The target is Activator of Hsp90 ATPase homologue 1/2-like C-terminal domain-containing protein.

Target sequence: MNPDRIEKEVVLKAPLERVWRAISDADEFGQWFGVRFDGPFVPGTSVTGVMTPTAVDEEVAKAQQPYAGQADRWQIVAVEPPRRLAFRWHPFGVEDGEDEASQPTTLVEFTLEDTSGGVLLRIVESGFEAIPAARRQSAFEGNSEGWSAQTELIRKYLTLSEKM

Starting binder: MRAFAEEVLEAAEDKDLTQEELKAFAQRAFDRRFSSKEYELNYVGLRENEDGSYSLFISAGRKNRSGLGYSGFYLFIFKFRKR

Backbone model:
Amino acid sequence: MNPDRIEKEVVLKAPLERVWRAISDADEFGQWFGVRFDGPFVPGTSVTGVMTPTAVDEEVAKAQQPYAGQADRWQIVAVEPPRRLAFRWHPFGVEDGEDEASQPTTLVEFTLEDTSGGVLLRIVESGFEAIPAARRQSAFEGNSEGWSAQTELIRKYLTLSEKM
Amino acid sequence: MRAFAEEVLEAAEDKDLTQEELKAFAQRAFDRRFSSKEYELNYVGLRENEDGSYSLFISAGRKNRSGLGYSGFYLFIFKFRKR
């Protein structure tokens, strides 16, 4: 069976509006994720991100360093305060000279929900069926591990920045 | 790739390895499982946390990948306590 959907959850001990800012502000998103964007997240537009190792963990930054400088254009689908961010990206990236329009994308959705234990962040990536079969399982497995790591990074970010 | 990462975690949990010894162990385990023409092991780090637990960091991936997604770039973060 080829899985089509990654789903990760983490409960964040921070106010809903603080968590929303951490995912919806492109500069804040970039600090924990490990990317520098060239503009804000605006629905219906695209932004270019360049991997710039995370600000929140020295060891993760070292682990990301071999990939620093790699880039992708994200298509911002939704920014629905205070609960939903969605974008499409290229799980493999788009190399120089490749036709971006011909490359498959997946949809990534971040949703926030109040719970008694804190704010539940759910990250869902879908649409892996559009990826050529030869590369689909690798894309799914890599991104599944990547989002698991990212839930730890945003948790740490919110702890380090709780005064903000 | 997860099976590789779990083998390294098991070694870190069960053995009293230095950082250099763990990296060497990880490189040997990686080489048994993956072609060096297609994949590379990029980073292995071990940190003792303030609460006495440890965090293990591993990155590996396909050579010549690009982009921001994690396809062909694997990042593992494990938290554990030594035996």

All structures and effects on binding here are computed predictions, not measurements.

Does Y70A+L75R hurt binding? Yes, predicted binding falls sharply, so the starting binder remains the working design. Binder Y70 had hydrogen-bonded to target N143 and Q150, while L75 rested against target A149. The variant cannot be placed reliably. Losing a ring or putting charge beside a nonpolar residue could be responsible.

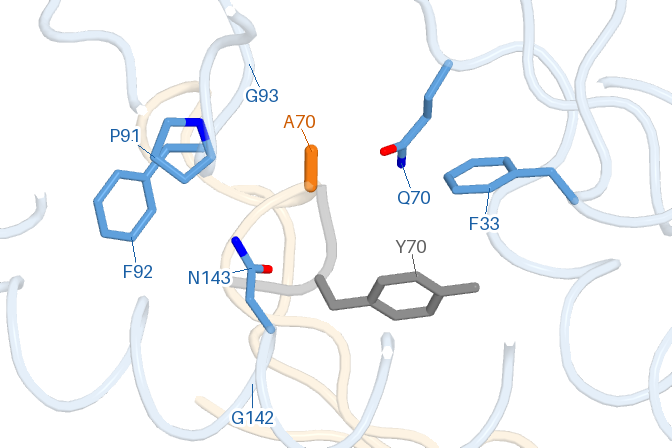
Y70A on the earlier pose, with the old side chain gray, the new one orange and target residues, including G142 and N143, blue. Only one of the repeated predictions is pictured each time, with dashes for its possible hydrogen bonds; the discussion ignores those that don't recur across predictions.

Does G67H+Y74S bind more tightly or more loosely than the working design? Neither; it is predicted to bind about as well and is not kept. Loop residue H67 reaches target V94 and D96, but S74, on the third strand, loses the hydrogen bond to target S138. Gain and loss may cancel.

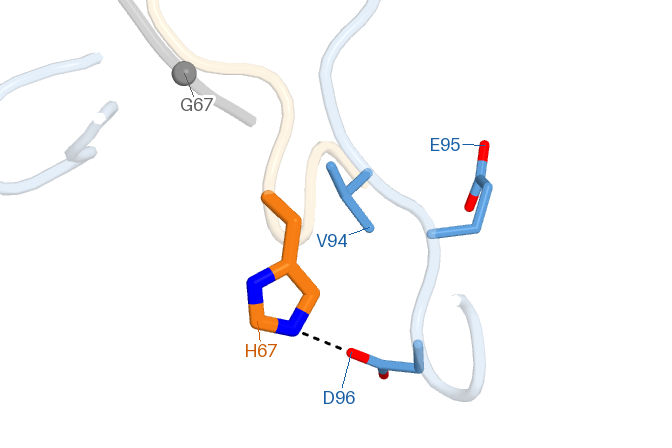
G67H beside target V94, E95 and D96.

What is the call on F34Y+S71T: keep, cut or indifferent? Keep; predicted binding improves. Binder position 34 has no steady target contact before or after. On the third strand, T71 gives up serine's backbone hydrogen bonds to target P91 and N143. The binder resettles with Y70 against target F33, M51 and W74. That nonpolar contact may help, but neither mutation can be credited alone.

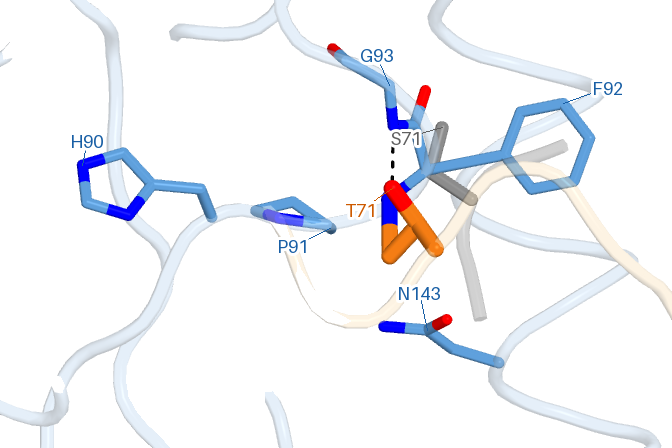
S71T near target P91, F92 and N143.

Does S59Y+L68R hurt binding? Yes, the predicted loss is large. On the binder's second strand, Y59 touches target Q64 and Y67 but loses serine's hydrogen bond to the target A63 backbone. Loop residue R68 loses a backbone bond to target V94. The binder moves, perhaps to accommodate the ring.

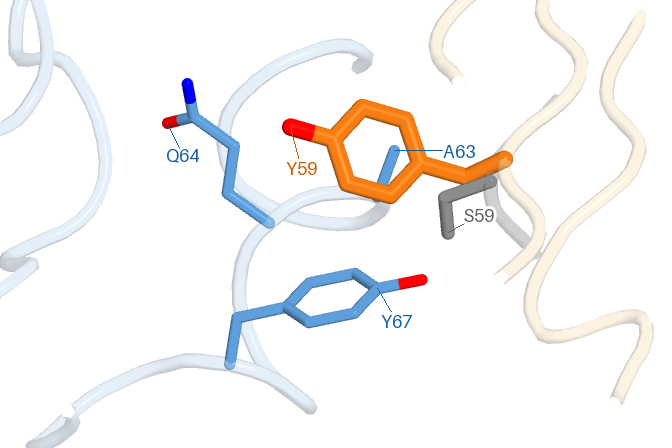
S59Y with target A63, Q64 and Y67.

Is binding tighter or looser with N42T+L75N? Much looser, by prediction, with no dependable bound arrangement. On the first strand, N42 had touched target P66 and hydrogen-bonded to Y67. Both polar replacements of binder L75 accompany losses, suggesting that target A149 prefers a nonpolar neighbor, though neither is tested alone.

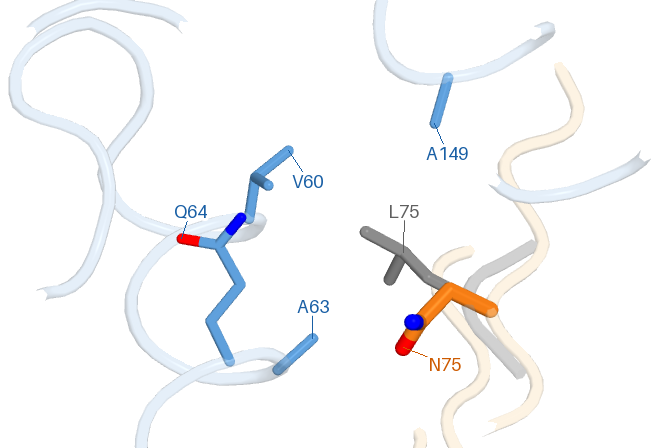
L75N on the earlier pose, near target V60, A63 and A149.

Keep, cut or indifferent for G67W+Y74R? Cut; modelled binding is far worse, and the variant's placement is uncertain. Binder G67 had grazed target V94 and D96, while Y74 lay against target E141 and G142. Tryptophan may restrict the loop, or arginine may replace the flat ring poorly.

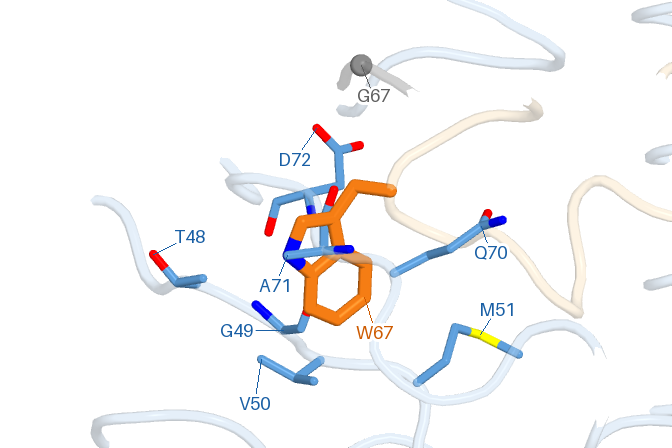
G67W on the earlier pose, near target M51, Q70 and D72.

Does R2K+Y70I hurt binding? No, it is predicted to help, and both mutations join the working design. In the first helix, K2 preserves the salt bridge to target E145 and adds a backbone hydrogen bond to E141. Loop residue I70 leaves target F33 and M51 for N143, G146, W147 and Q150 as the binder repositions. Either change could supply the gain.

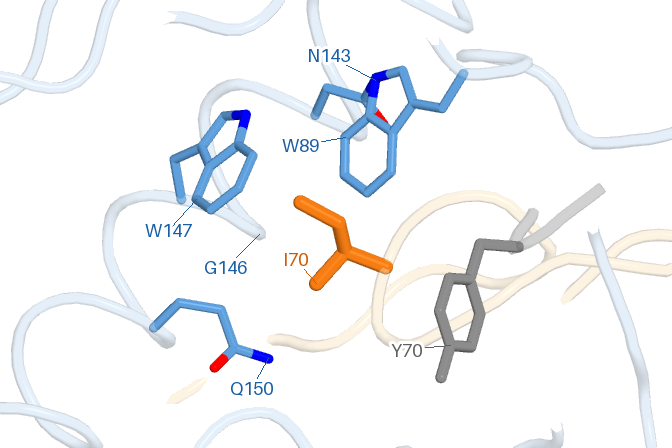
Y70I among target W89, N143, W147 and Q150.

Does S59A+F73Y bind more tightly or more loosely? Far more loosely, in the prediction. Binder A59 still touches target A63 but has no hydroxyl to bond with its backbone. On the third strand, Y73 keeps target M51 and Y67 but loses Q64. The missing hydrogen bond is one plausible cause.

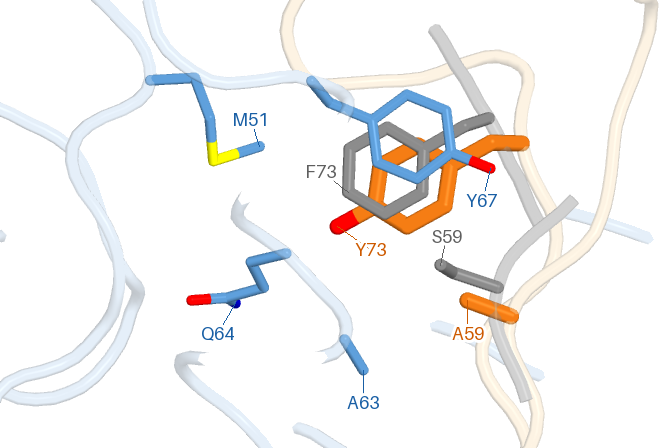
S59A+F73Y with target M51, A63, Q64 and Y67.

Is R65Y+I70Y one to keep, cut or shrug at? Cut; predicted binding worsens. Loop residue Y65 trades arginine's contacts with target F92, G93 and E95 for a backbone hydrogen bond to target Q70. Binder Y70 bonds to target N143 and Q150 but lacks isoleucine's contacts with W89 and W147. The new bonds apparently do not repay these losses.

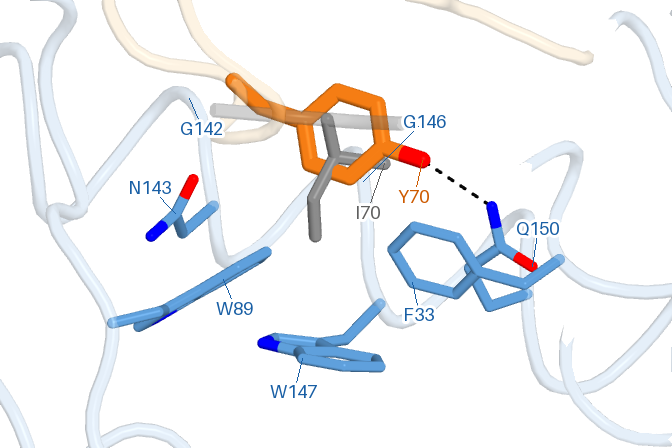
I70Y near target W89, N143, W147 and Q150.

Does I70Y+F73Y hurt binding? No, computed binding improves, and both are carried forward. Binder Y70 now lies against target Y67 and Q70, while Y73 touches target M51 and Y67. Binder S59 and A60 gain hydrogen bonds to that same Y67, which may explain the gain. Both mutations appeared earlier in losing pairs, so a pair's result need not describe either member.

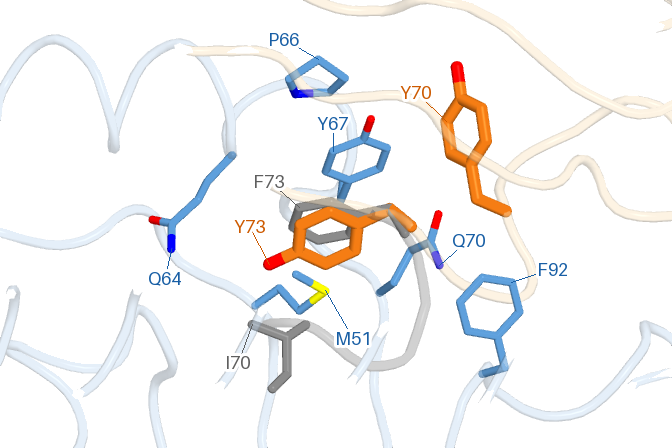
I70Y+F73Y with target M51, Y67 and Q70.

Does K2N+S59Y tighten or loosen binding? It loosens predicted binding greatly, leaving no trustworthy placement. Asparagine lacks the charge that paired binder K2 with target E145, and tyrosine may be too bulky where S59 bonded to target A63 and Y67.

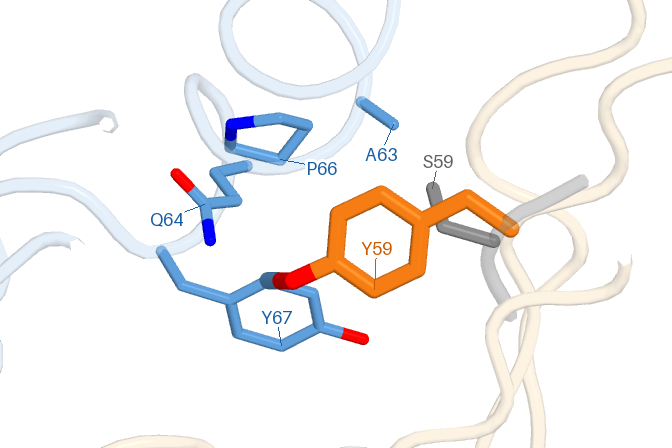
S59Y beside target A63, P66 and Y67.

What about F57V+G61N: keep, cut or indifferent? Cut; expected binding drops steeply. On the second strand, V57 still meets target E59 and V60, and N61 gains a hydrogen bond to target Y67. However, the binder moves, and its S59 and A60 lose their own bonds to Y67, possibly a poor exchange.

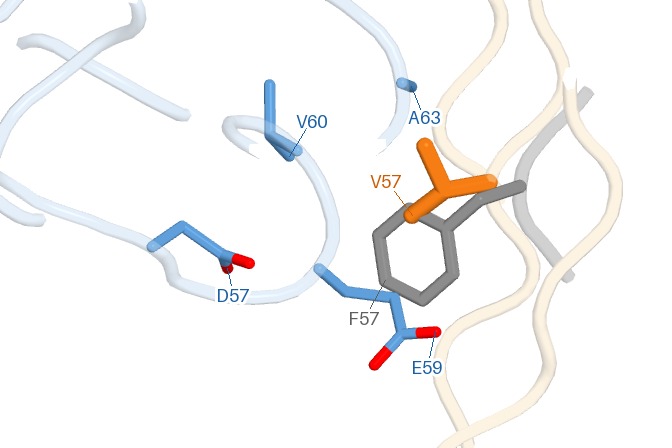
F57V near target E59 and V60.

Does N42D+A60G hurt binding? Yes, severely, by prediction. Binder D42 keeps target P66 but loses Y67, while G60 retains its backbone bond to that tyrosine. Aspartate cannot donate a side-chain hydrogen bond as asparagine can, and glycine may loosen the second strand.

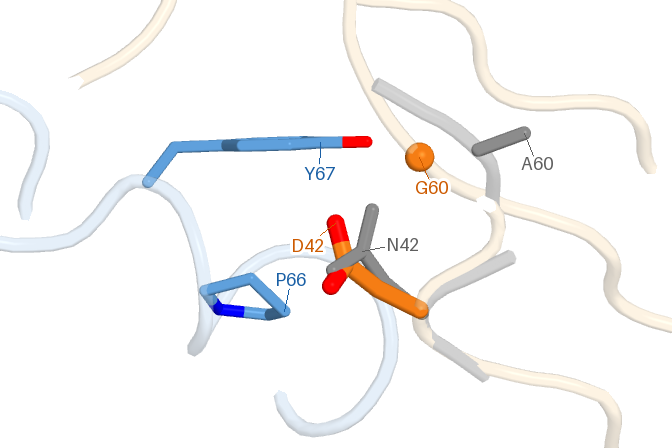
N42D+A60G with target P66 and Y67.

Is M1H+R62N a tighter or looser binder? Much looser, as modelled. At the binder's tip, H1 loses the backbone hydrogen bond to target E141. On the second strand, the short, neutral N62 loses both the contact with target F92 and the salt bridge to E95, which may release that target loop.

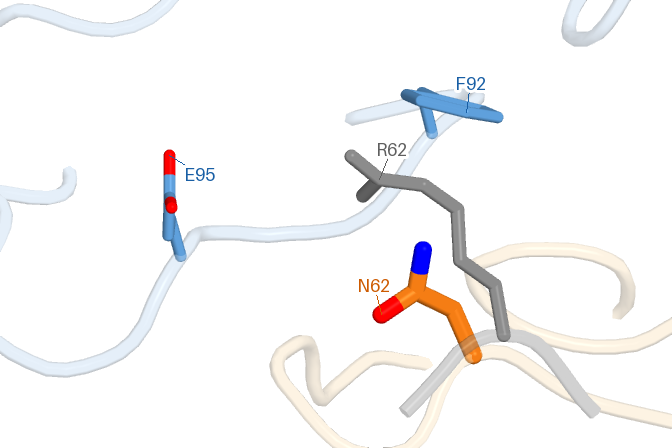
R62N with target F92 and E95.

Keep, cut or indifferent for T71S+Y74L? Cut; predicted binding is far weaker. Binder S71 regains its bonds to target P91 and N143 but gives up threonine's backbone pairing with target G93. L74 keeps only target G142, losing F92, E141 and the hydrogen bond to S138. Serine's added bonds seem not to compensate.

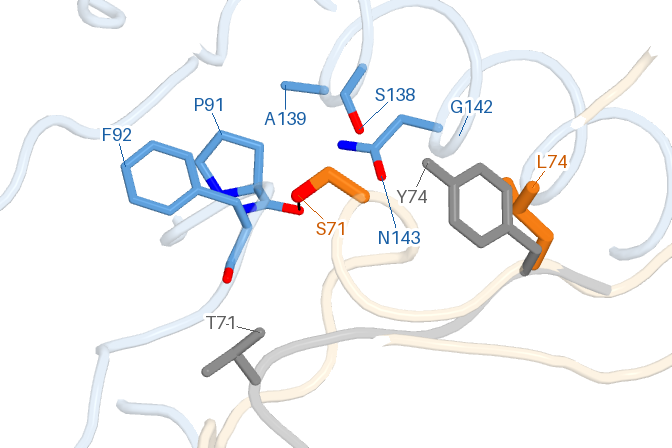
T71S+Y74L near target P91, F92, S138 and G142.

Does Y73F+Y74F hurt binding? Yes, the computed loss is large. Each ring loses only a hydroxyl. Binder F73 keeps target M51 and Y67, whereas F74 loses target F92 and the hydrogen bond to S138. This points toward position 74, without isolating it.

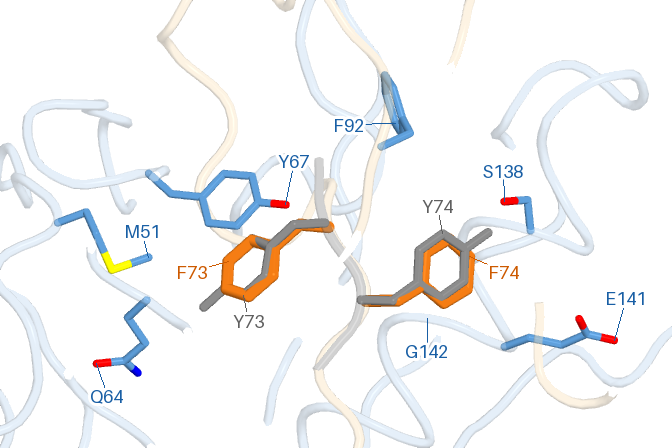
Y73F+Y74F with target M51, Y67, F92 and S138.

Does K2A+Y70F bind more tightly or more loosely? Far more loosely, the prediction says. Binder A2 loses target E141 and E145. F70 finds a broad patch including target F33, M51 and W74, but leaves target Y67, as does binder S59. The wider contact apparently cannot replace those anchors.

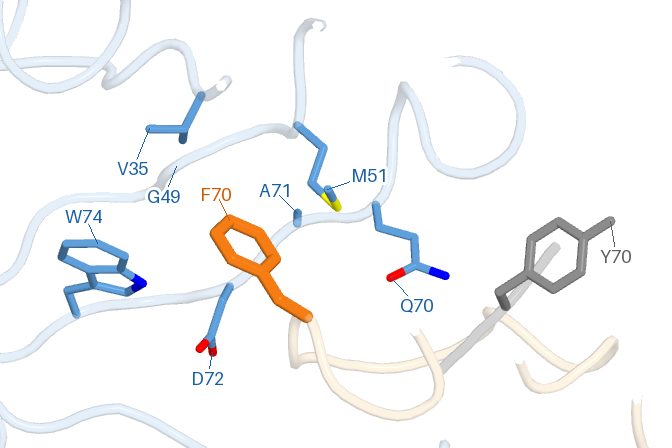
Y70F among target V35, M51, Q70 and W74.

The best design overall carries R2K+F34Y+S71T+F73Y, with position 70 back at tyrosine. It has a confidently modelled interface and is predicted to bind far better than the start.

Final binder: MKAFAEEVLEAAEDKDLTQEELKAFAQRAFDRRYSSKEYELNYVGLRENEDGSYSLFISAGRKNRSGLGYTGYYLFIFKFRKR

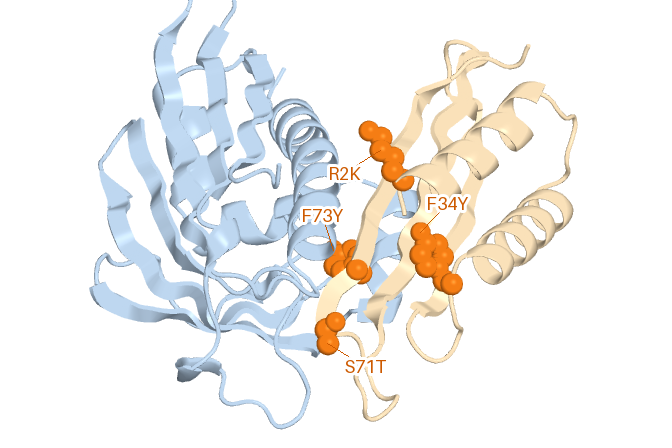
The final complex, with the target pale blue, the binder pale orange and the side chains changed from the start as orange spheres.

The predictions favor a binder that surrounds target Y67, using an amide at binder position 42, a small hydroxyl at 59, the backbone of 60 and tyrosines at 70 and 73. They favor positive side chains at binder positions 2, 62 and 65, facing target E145, E95 and E98. Elsewhere they favor threonine at 71 beside target G93, tyrosine at 74 for target S138, and nonpolar F57 and L75 against target V60 and A149, respectively.

Because mutations come in pairs, these preferences are inferences. The predictions argue against removing those positive charges, enlarging S59 or stripping its hydroxyl, replacing Y74 in the final interface, and making position 75 polar. They also disfavor new contacts gained at the expense of the hydrogen bonds around target Y67.